# A two-helix minibinder against a bacterial RNA 2',3'-cyclic phosphodiesterase

Target sequence: MLKWLFCPKIGDMKRKIYISINLPKKTQKSLERVIEGWEDLPIKWMKPENLHLSLLFLGFVDDDSALEVCKKIELLCQNEEMFDVELNSIRLSPSSEDAKKVVLTGEHSEALKNLVEKIEKELGIFKGSKKEFRPNILLGKIRKKRWDELEEKPVIEKKFPLLVNVESVDVMASDFENDDGEYVIIESCPLNA

Starting binder, 63 residues: NIAFFIELLKRTEAKIERTAELIRTNREGKNPKNVKRYERYLKQPRKTERVFKKAIEKELAKQ

Computed backbone of the complex, before any changes:
């Protein structure tokens, strides 16, 4: 992650590619309403339509490689069954002491871990099995300078039970010739029922 | 690159066609849960189709 943040601005047309699970509109609206209690904090909140459950960030990927990712994920998903993932709490991440993000997360999901590992293997980027994989939905990014200026850091810990039915896997791209930093789904890959 | 968007559009339209066929066969087979599921699946590809058509139109306007 850190190395590609310092990638030079070149004329090459590479796109940031993400693998994620899209959320129903009803869920996106529910999260938007919960966030309203913190709107005065120095946090750049995600737009509701951009809320997703993160699986992988692939970095900057050229167009031919992005198309190969789409093909590989579609084929992989045809052999994978749907499953549910439970999330349960909104909190600061990585920690309250080193707050960079506000996330909705949950406990380890073996099904989610297995899916991510299969995707990593299919894409040739598998680096070894992790002990656990906690679901993660980015809600907002801390505006560090203004956050550090707060005399009292707020406590963000809120129970938020959410069941996500994983029915498809999305390939998403940013910088898709429209709005600044907007994500566009370039492939939606249904799982088996 | 316009070729990228054209290929993405082609893949999306194929997915729409396949999903529409699944809806038709499940209606004929009287599987209403599957019909509802595939109709739900079709929502995102239709949105994506519009995005890619707009992107292609934009690229053609640059030529």
């Amino acid at each position: 992650m850190l190395k590609w943040l310092f990638c030079p601005k070149i004329g090459d047309m590479k796109r940031k590619i993400y693998i994620s699970i899209n959320l129903p509109k009803k869920t996106q609206k529910s999260l938007e309403r919960v966030i309203e209690g913190w709107e005065d904090l120095p946090i750049k909140w995600m737009k509701p339509e951009n809320l997703h459950l993160s699986l992988l960030f692939l970095g900057f990927v050229d167009d031919d490689s992005a198309l190969e990712v789409c093909k590989k994920i579609e084929l992989l998903c045809q052999n994978e069954e749907m499953f549910d993932v439970e999330l349960n709490s909104i909190r600061l991440s990585p920690s309250s002491e080193d707050a960079k993000k506000v996330v909705l997360t949950g406990e380890h999901s073996e099904a989610l871990k297995n899916l991510v590992e299969k995707i990593e293997k299919e894409l040739g980027i598998f680096k070894g099995s992790k002990k656990e994989f906690r679901p993660n939905i980015l809600l907002g990014k801390i505006r560090k300078k203004r956050w550090d200026e707060l005399e009292e850091k707020p406590v963000i810990e809120k129970k938020f039970p959410l069941l996500v039915n994983v029915e498809s896997v999305d390939v998403m791209a940013s910088d898709f010739e429209n709005d600044d930093g907007e994500y566009v789904i370039i492939e939606s890959c249904p799982l088996n029922a | 690159n316009i070729a990228f968007f054209i290929e993405l559009l082609k893949r999306t339209e194929a997915k729409i066609e396949r999903t529409a066929e699944l809806i038709r066969t499940n209606r004929e087979g009287k599987n209403p849960k599957n019909v509802k599921r595939y109709e739900r699946y079709l929502k995102q590809p239709r949105k994506t189709e519009r995005v890619f058509k707009k992107a292609i139109e934009k690229e053609l306007a640059k030529q």

The site on the phosphodiesterase combined a helix bearing D63, A66, L67, C70, K71 and E74 with a strand running from V184 to P190. The binder's first helix laid F4, E7 and L8 against the target's L67, while its R11, K15 and R18 faced the target's acidic E74 and E187. The second helix followed the strand, with binder residues Y41, Q44, V51 and F52 along it.

All structures and binding outcomes described here were computed, and none was measured. Each trial altered the baseline, meaning the best design up to that point.

## The start of the first helix

Trial 1 made L8R+A55S. The binder's L8 had packed against the target's L67 and I186, while A55 had no stable contact. The variant scored far below the baseline. It could not be placed on the target with confidence, so its contacts are unknown. A charged arginine between two hydrophobic side chains is a plausible cause, although A55S was never tested separately.

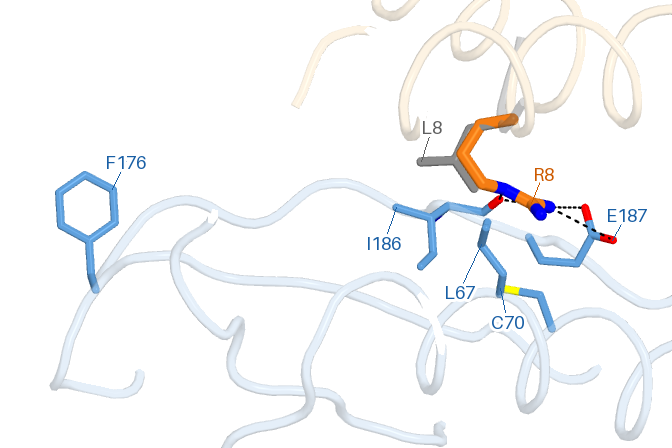
L8R near the target's L67, C70, I186 and E187, with the old side chain gray, the new one orange and target residues blue. These views use one predicted model apiece and draw its polar contacts as dashes; some don't hold up in repeat predictions, and the text doesn't count them.

In trial 2, N1R+F5N, the binder's N1 had only grazed the target's R15 and D63, and F5 had rested on that same arginine. Computed binding went down. R1 gained a salt bridge to the target's D63 and packed on M13, but N5 made no lasting contact, and the binder's K62 lost its bridge to the target's E177. The new contacts may not have repaid the loss of an aromatic face against arginine.

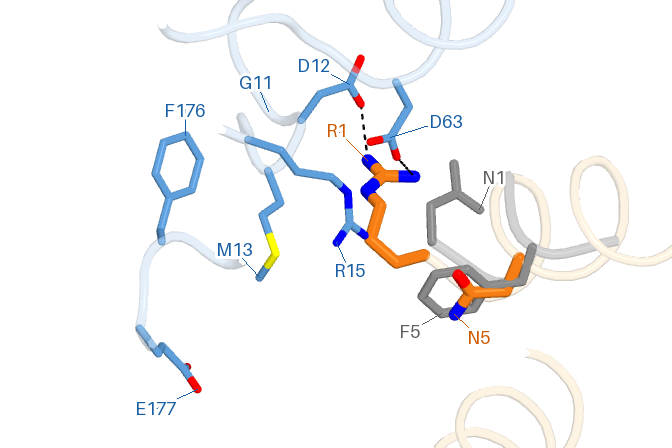
N1R+F5N with the target's M13, R15, D63 and E177.

## The far end of the strand and the outer surfaces

Trial 3 introduced Y41H, where the binder's tyrosine had lain against the target's P190. This design was predicted to bind better and became the baseline. Histidine kept the proline contact, and the binder's Q44 now packed on the target's S188, although the K62 salt bridge disappeared. The smaller ring perhaps let the helix settle closer to the strand.

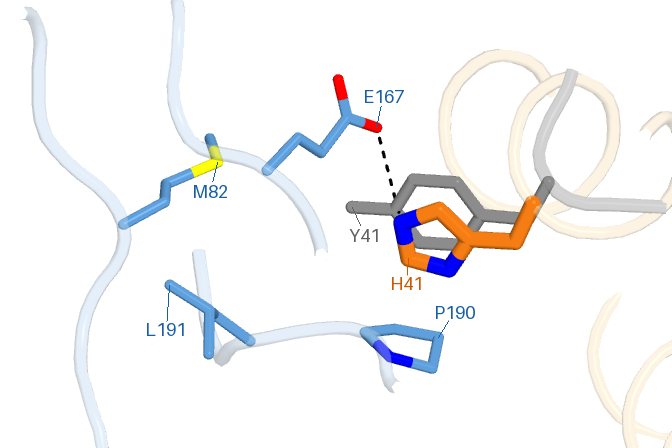
Y41H beside the target's M82, E167, P190 and L191.

Trial 4, N1S, replaced the binder's first residue, which had lightly brushed the target's R15 and D63. Computed binding was essentially unchanged, and the baseline stayed. The serine's backbone formed a hydrogen bond to D63, but such a bond at a flexible chain end probably adds little.

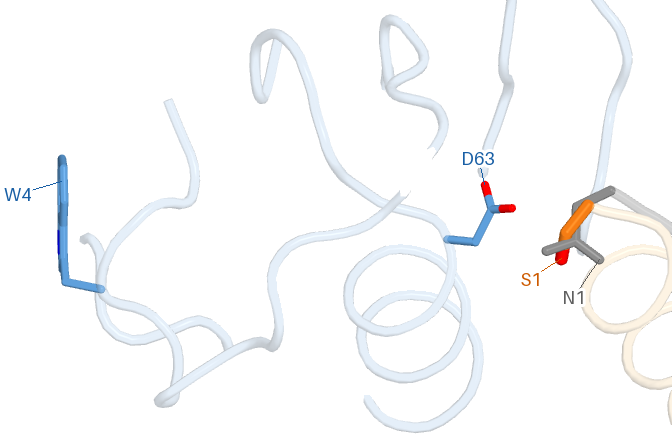
N1S with the target's W4 and D63.

Trial 5 made E57A at a binder position with no steady target contact. It scored about level with the baseline and was not kept. Alanine was equally uninvolved, as expected away from the interface.

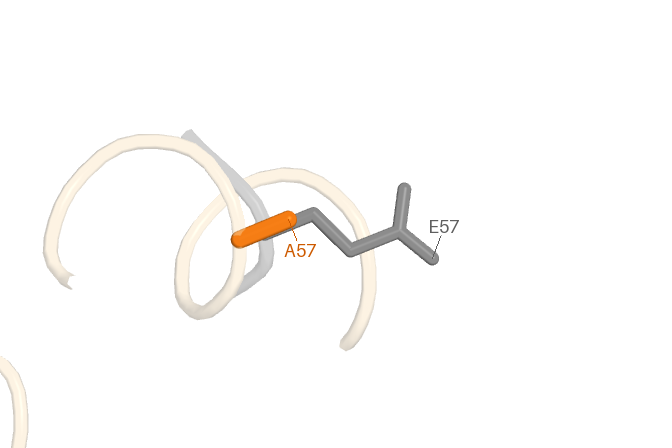
E57A, with no target residue close enough to draw.

Trial 6, E13Q, neutralized another binder glutamate that lacked a stable partner on the target. Predicted binding remained much the same, so the baseline stood. Glutamine also made no contact, suggesting that this charge mattered little.

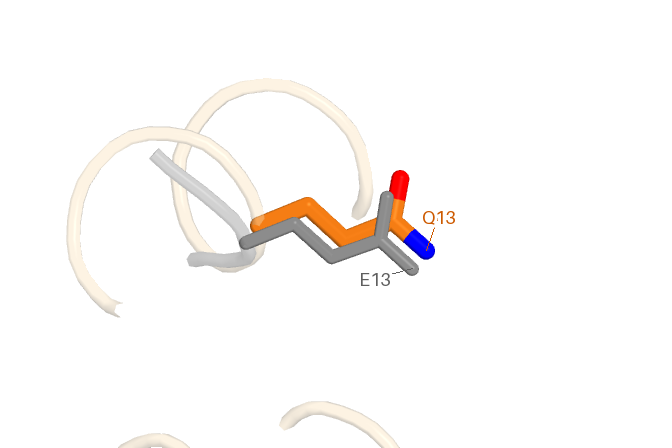
E13Q, with no target residue within drawing range.

## The acidic patch and the middle of the strand

Trial 7 combined R11Q+R40K. The binder's R11 had packed on the target's K71 and formed salt bridges with E74 and E187, while R40 had paired with the target's E167. The variant was inferior by the score. K40 preserved its bridge, whereas Q11 only skimmed its neighbours. The lost charge at position 11 was therefore the likelier cause, though this pair could not establish it.

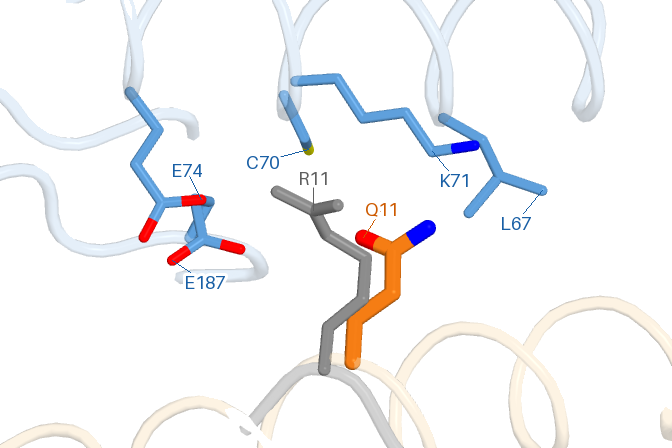
R11Q among the target's L67, C70, K71, E74 and E187.

Trial 8 tested K15Y. The binder's lysine had bridged the target's E74 and E187 and hydrogen-bonded to the backbone of S188. The mutant was predicted to bind far more weakly. Tyrosine made none of those interactions and instead lay on the target's P190, while the binder's H41 and Q44 lost their packing on the strand. The ring apparently both removed a useful charge and disturbed the second helix.

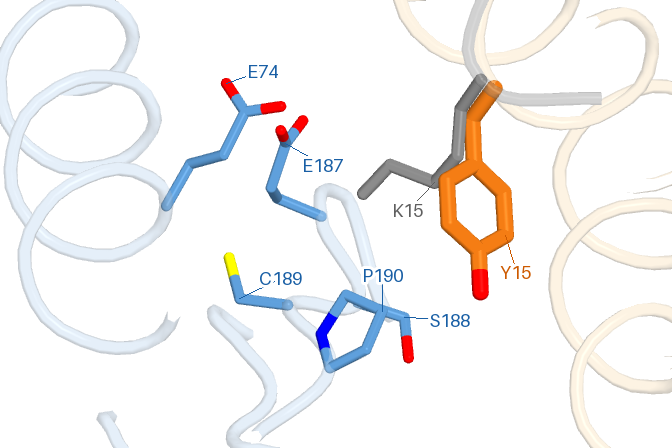
K15Y with the target's E74, E187, S188 and P190.

In trial 9, I2L+T48D, the binder's I2 had no regular contact, and T48 had hydrogen-bonded to the backbone of the target's I185. Computed binding went down sharply. L2 remained unengaged, and D48 scarcely reached the target's I185 and S188. Contacts along the first helix also changed, with R11 losing its bridge to the target's E74. Aspartate cannot ordinarily donate a hydrogen bond and may have been unwelcome near the acidic E187, but its effect was not isolated.

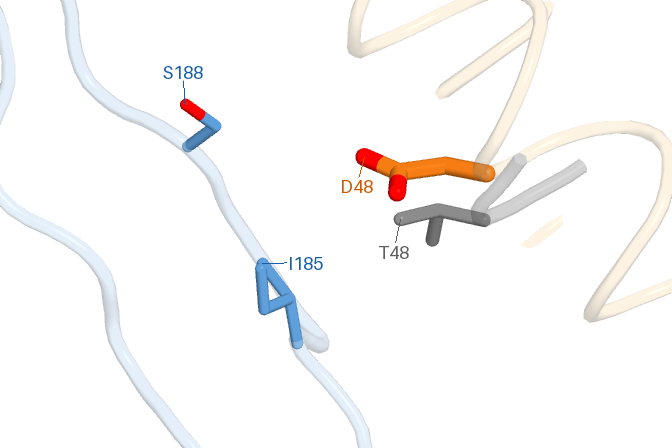
T48D next to the target's I185 and S188.

## Where the two helices meet the target

Trial 10 made E13Q+P45H, at two binder positions that had no steady contact with the target. The pair scored above the baseline, and both mutations were carried forward. Q13 still touched nothing, while H45 packed on the target's S188, which the binder's K15 and Q44 ceased to engage. The binder's R37 also gained contact with the target's M82. Since E13Q alone had been neutral on the same baseline, P45H probably supplied the gain. It added a contact and removed a proline, which cannot make the usual helical backbone hydrogen bond.

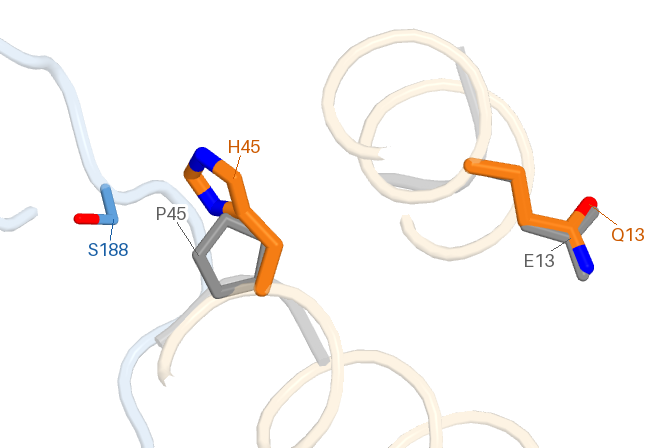
P45H+E13Q, with the target's S188.

Trial 11, R37W, exchanged the binder arginine that lay against the target's M82. The result was far inferior by the score. Tryptophan kept that contact and also packed on the target's E167, as did the binder's H41, so the contacts do not readily explain the drop. A flexible positive side chain may suit the neighbourhood of E167 better than a rigid ring.

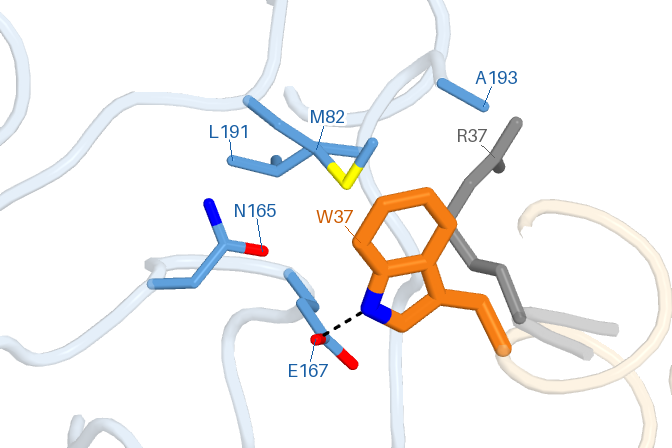
R37W near the target's M82, E167, L191 and A193.

Trial 12 made R11Q alone, where the binder's arginine still packed on the target's K71 and bridged E74 and E187. Predicted binding was much weaker. Glutamine retained only a glancing contact with K71. This supported the reading of trial 7: a shorter, neutral amide seemed unable to replace a cation spanning two carboxylates.

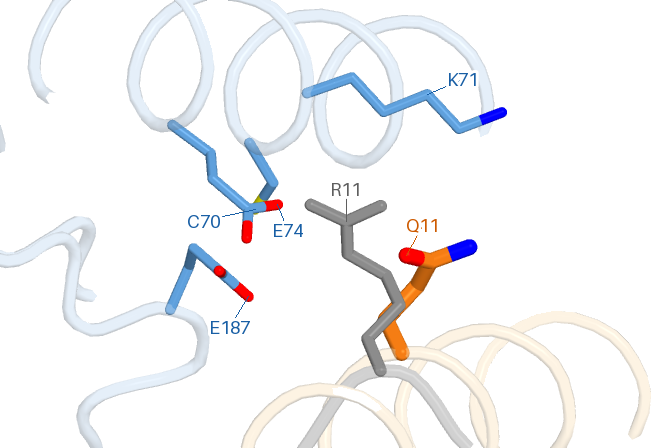
R11Q with the target's C70, K71, E74 and E187.

Trial 13 paired I2L+F52H. The binder's I2 had no consistent partner, and F52 had packed on the target's I186. Computed binding went up, and both mutations entered the baseline. L2 stayed out of contact, while H52 kept the packing and added a hydrogen bond to the backbone of I186. Along the same helix, H41 hydrogen-bonded to the target's E167, H45 reached P190 and T48 packed on I186. A ring that can both pack and bond to the backbone plausibly suits this strand, though no variant separated F52H from I2L.

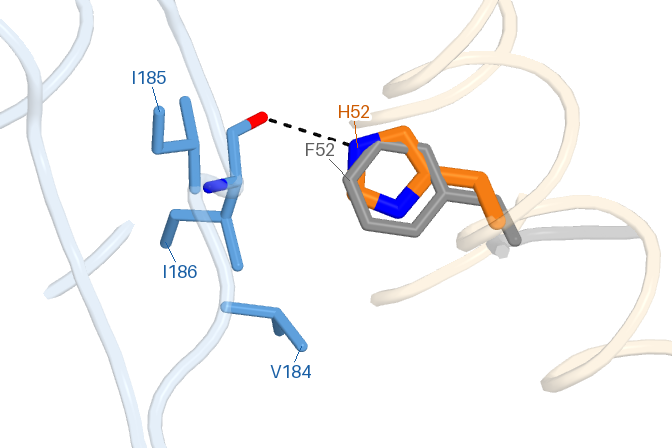
F52H against the target's V184, I185 and I186.

## Around L67 and along the strand

Trial 14 reversed two binder charges with E7R+K62E. E7 had packed on the target's L67, and K62 had been in faint contact with E177. The design was predicted to bind much worse. R7 formed a salt bridge with the target's D64 and E62 had no steady partner, but the whole binder shifted, and R11 lost the target's K71 and E74. The new bridge may have drawn the helix out of position, although either mutation could have contributed.

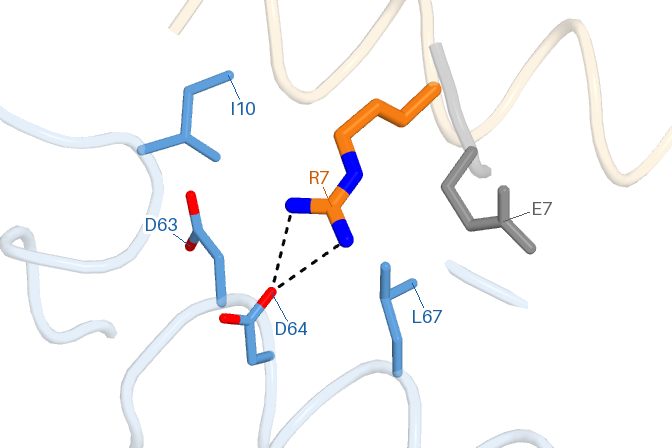
E7R with the target's I10, D63, D64 and L67.

Trial 15, L8E, replaced the binder leucine that now rested on the target's I186. It scored below the baseline. Glutamate packed on the target's L67 and C70 instead, with its charge close to that of E187. Repulsion and the cost of burying a carboxylate were likely reasons. Together with trial 1, this suggested that position 8 suits a nonpolar side chain better than either charge.

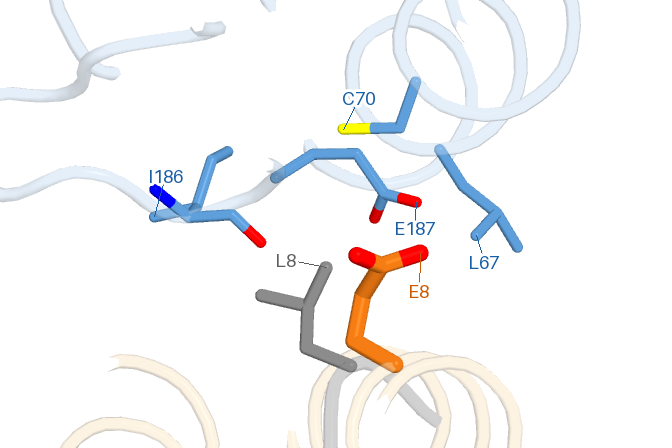
L8E among the target's L67, C70, I186 and E187.

In trial 16, Q44H+K62R, the binder's Q44 had only brushed the target's N22, I185 and S188, and K62 had hardly reached E177. Computed binding went down steeply. H44 hydrogen-bonded to the target's S188 and packed on P190, while R62 found no stable partner. The binder shifted, however, and its first helix lost contacts with the target's A66, L67 and K71 while gaining others. The added ring may have been accommodated at that helix's expense, but the two mutations were not tested apart.

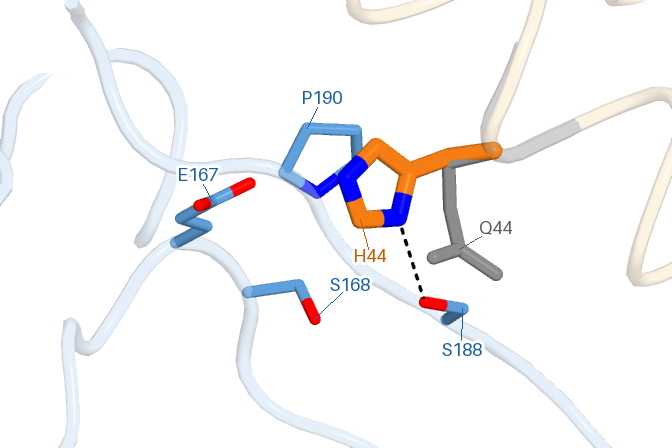
Q44H with the target's E167, S168, S188 and P190, the old binder laid onto the new pose.

Trial 17 made N1S+T48N. The binder's N1 had grazed the target's R15 and D63, and T48 had packed on I186. The variant scored about the same as the baseline and was not adopted. S1 hydrogen-bonded to the target's D63, and N48 traded its packing for a hydrogen bond to S188. Position 48 thus appeared to tolerate a neutral amide.

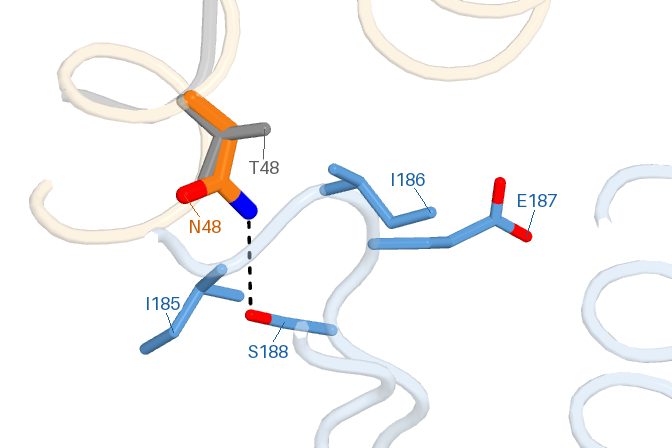
T48N beside the target's I185, I186, E187 and S188.

## The whole interface

The best design came from trial 13 and carried I2L+E13Q+Y41H+P45H+F52H. It scored far above the starting binder, with a confidently predicted interface.

Final sequence: NLAFFIELLKRTQAKIERTAELIRTNREGKNPKNVKRYERHLKQHRKTERVHKKAIEKELAKQ

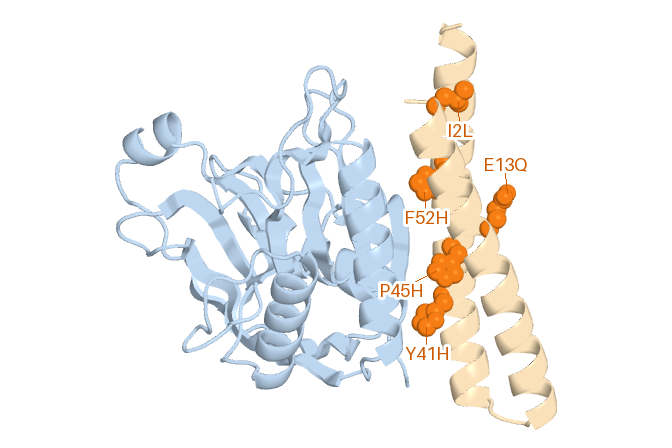
The final complex, with the target pale blue, the binder pale orange and side chains that differ from the start as orange spheres.

On the binder's first helix, the predictions favor long, positive side chains at positions 11 and 15, facing the target's E74 and E187. They also favor leucine at 8 against the target's I186 and, less certainly, phenylalanine at 5 against its R15. The binder's F4, R18 and V51 held contacts too but were never varied.

On the second helix, they favor compact rings that can pack and hydrogen-bond: histidine at 41 by the target's P190 and E167, at 45 by S188 and P190, and at 52 by I186. The evidence is most direct for 41. Arginine at 37, a positive residue at 40 and a small neutral polar residue at 48 fit the best designs, while 1, 13 and 57 appeared permissive.

The predictions argue against losing the charge at 11 or 15, adding charge at 8, or placing tryptophan at 37. Aspartate at 48, arginine at 7 and histidine at 44 are suspect from paired mutations only. The last two each made a new contact in a shifted pose that scored far lower, so the predictions favor additions that leave the first helix seated.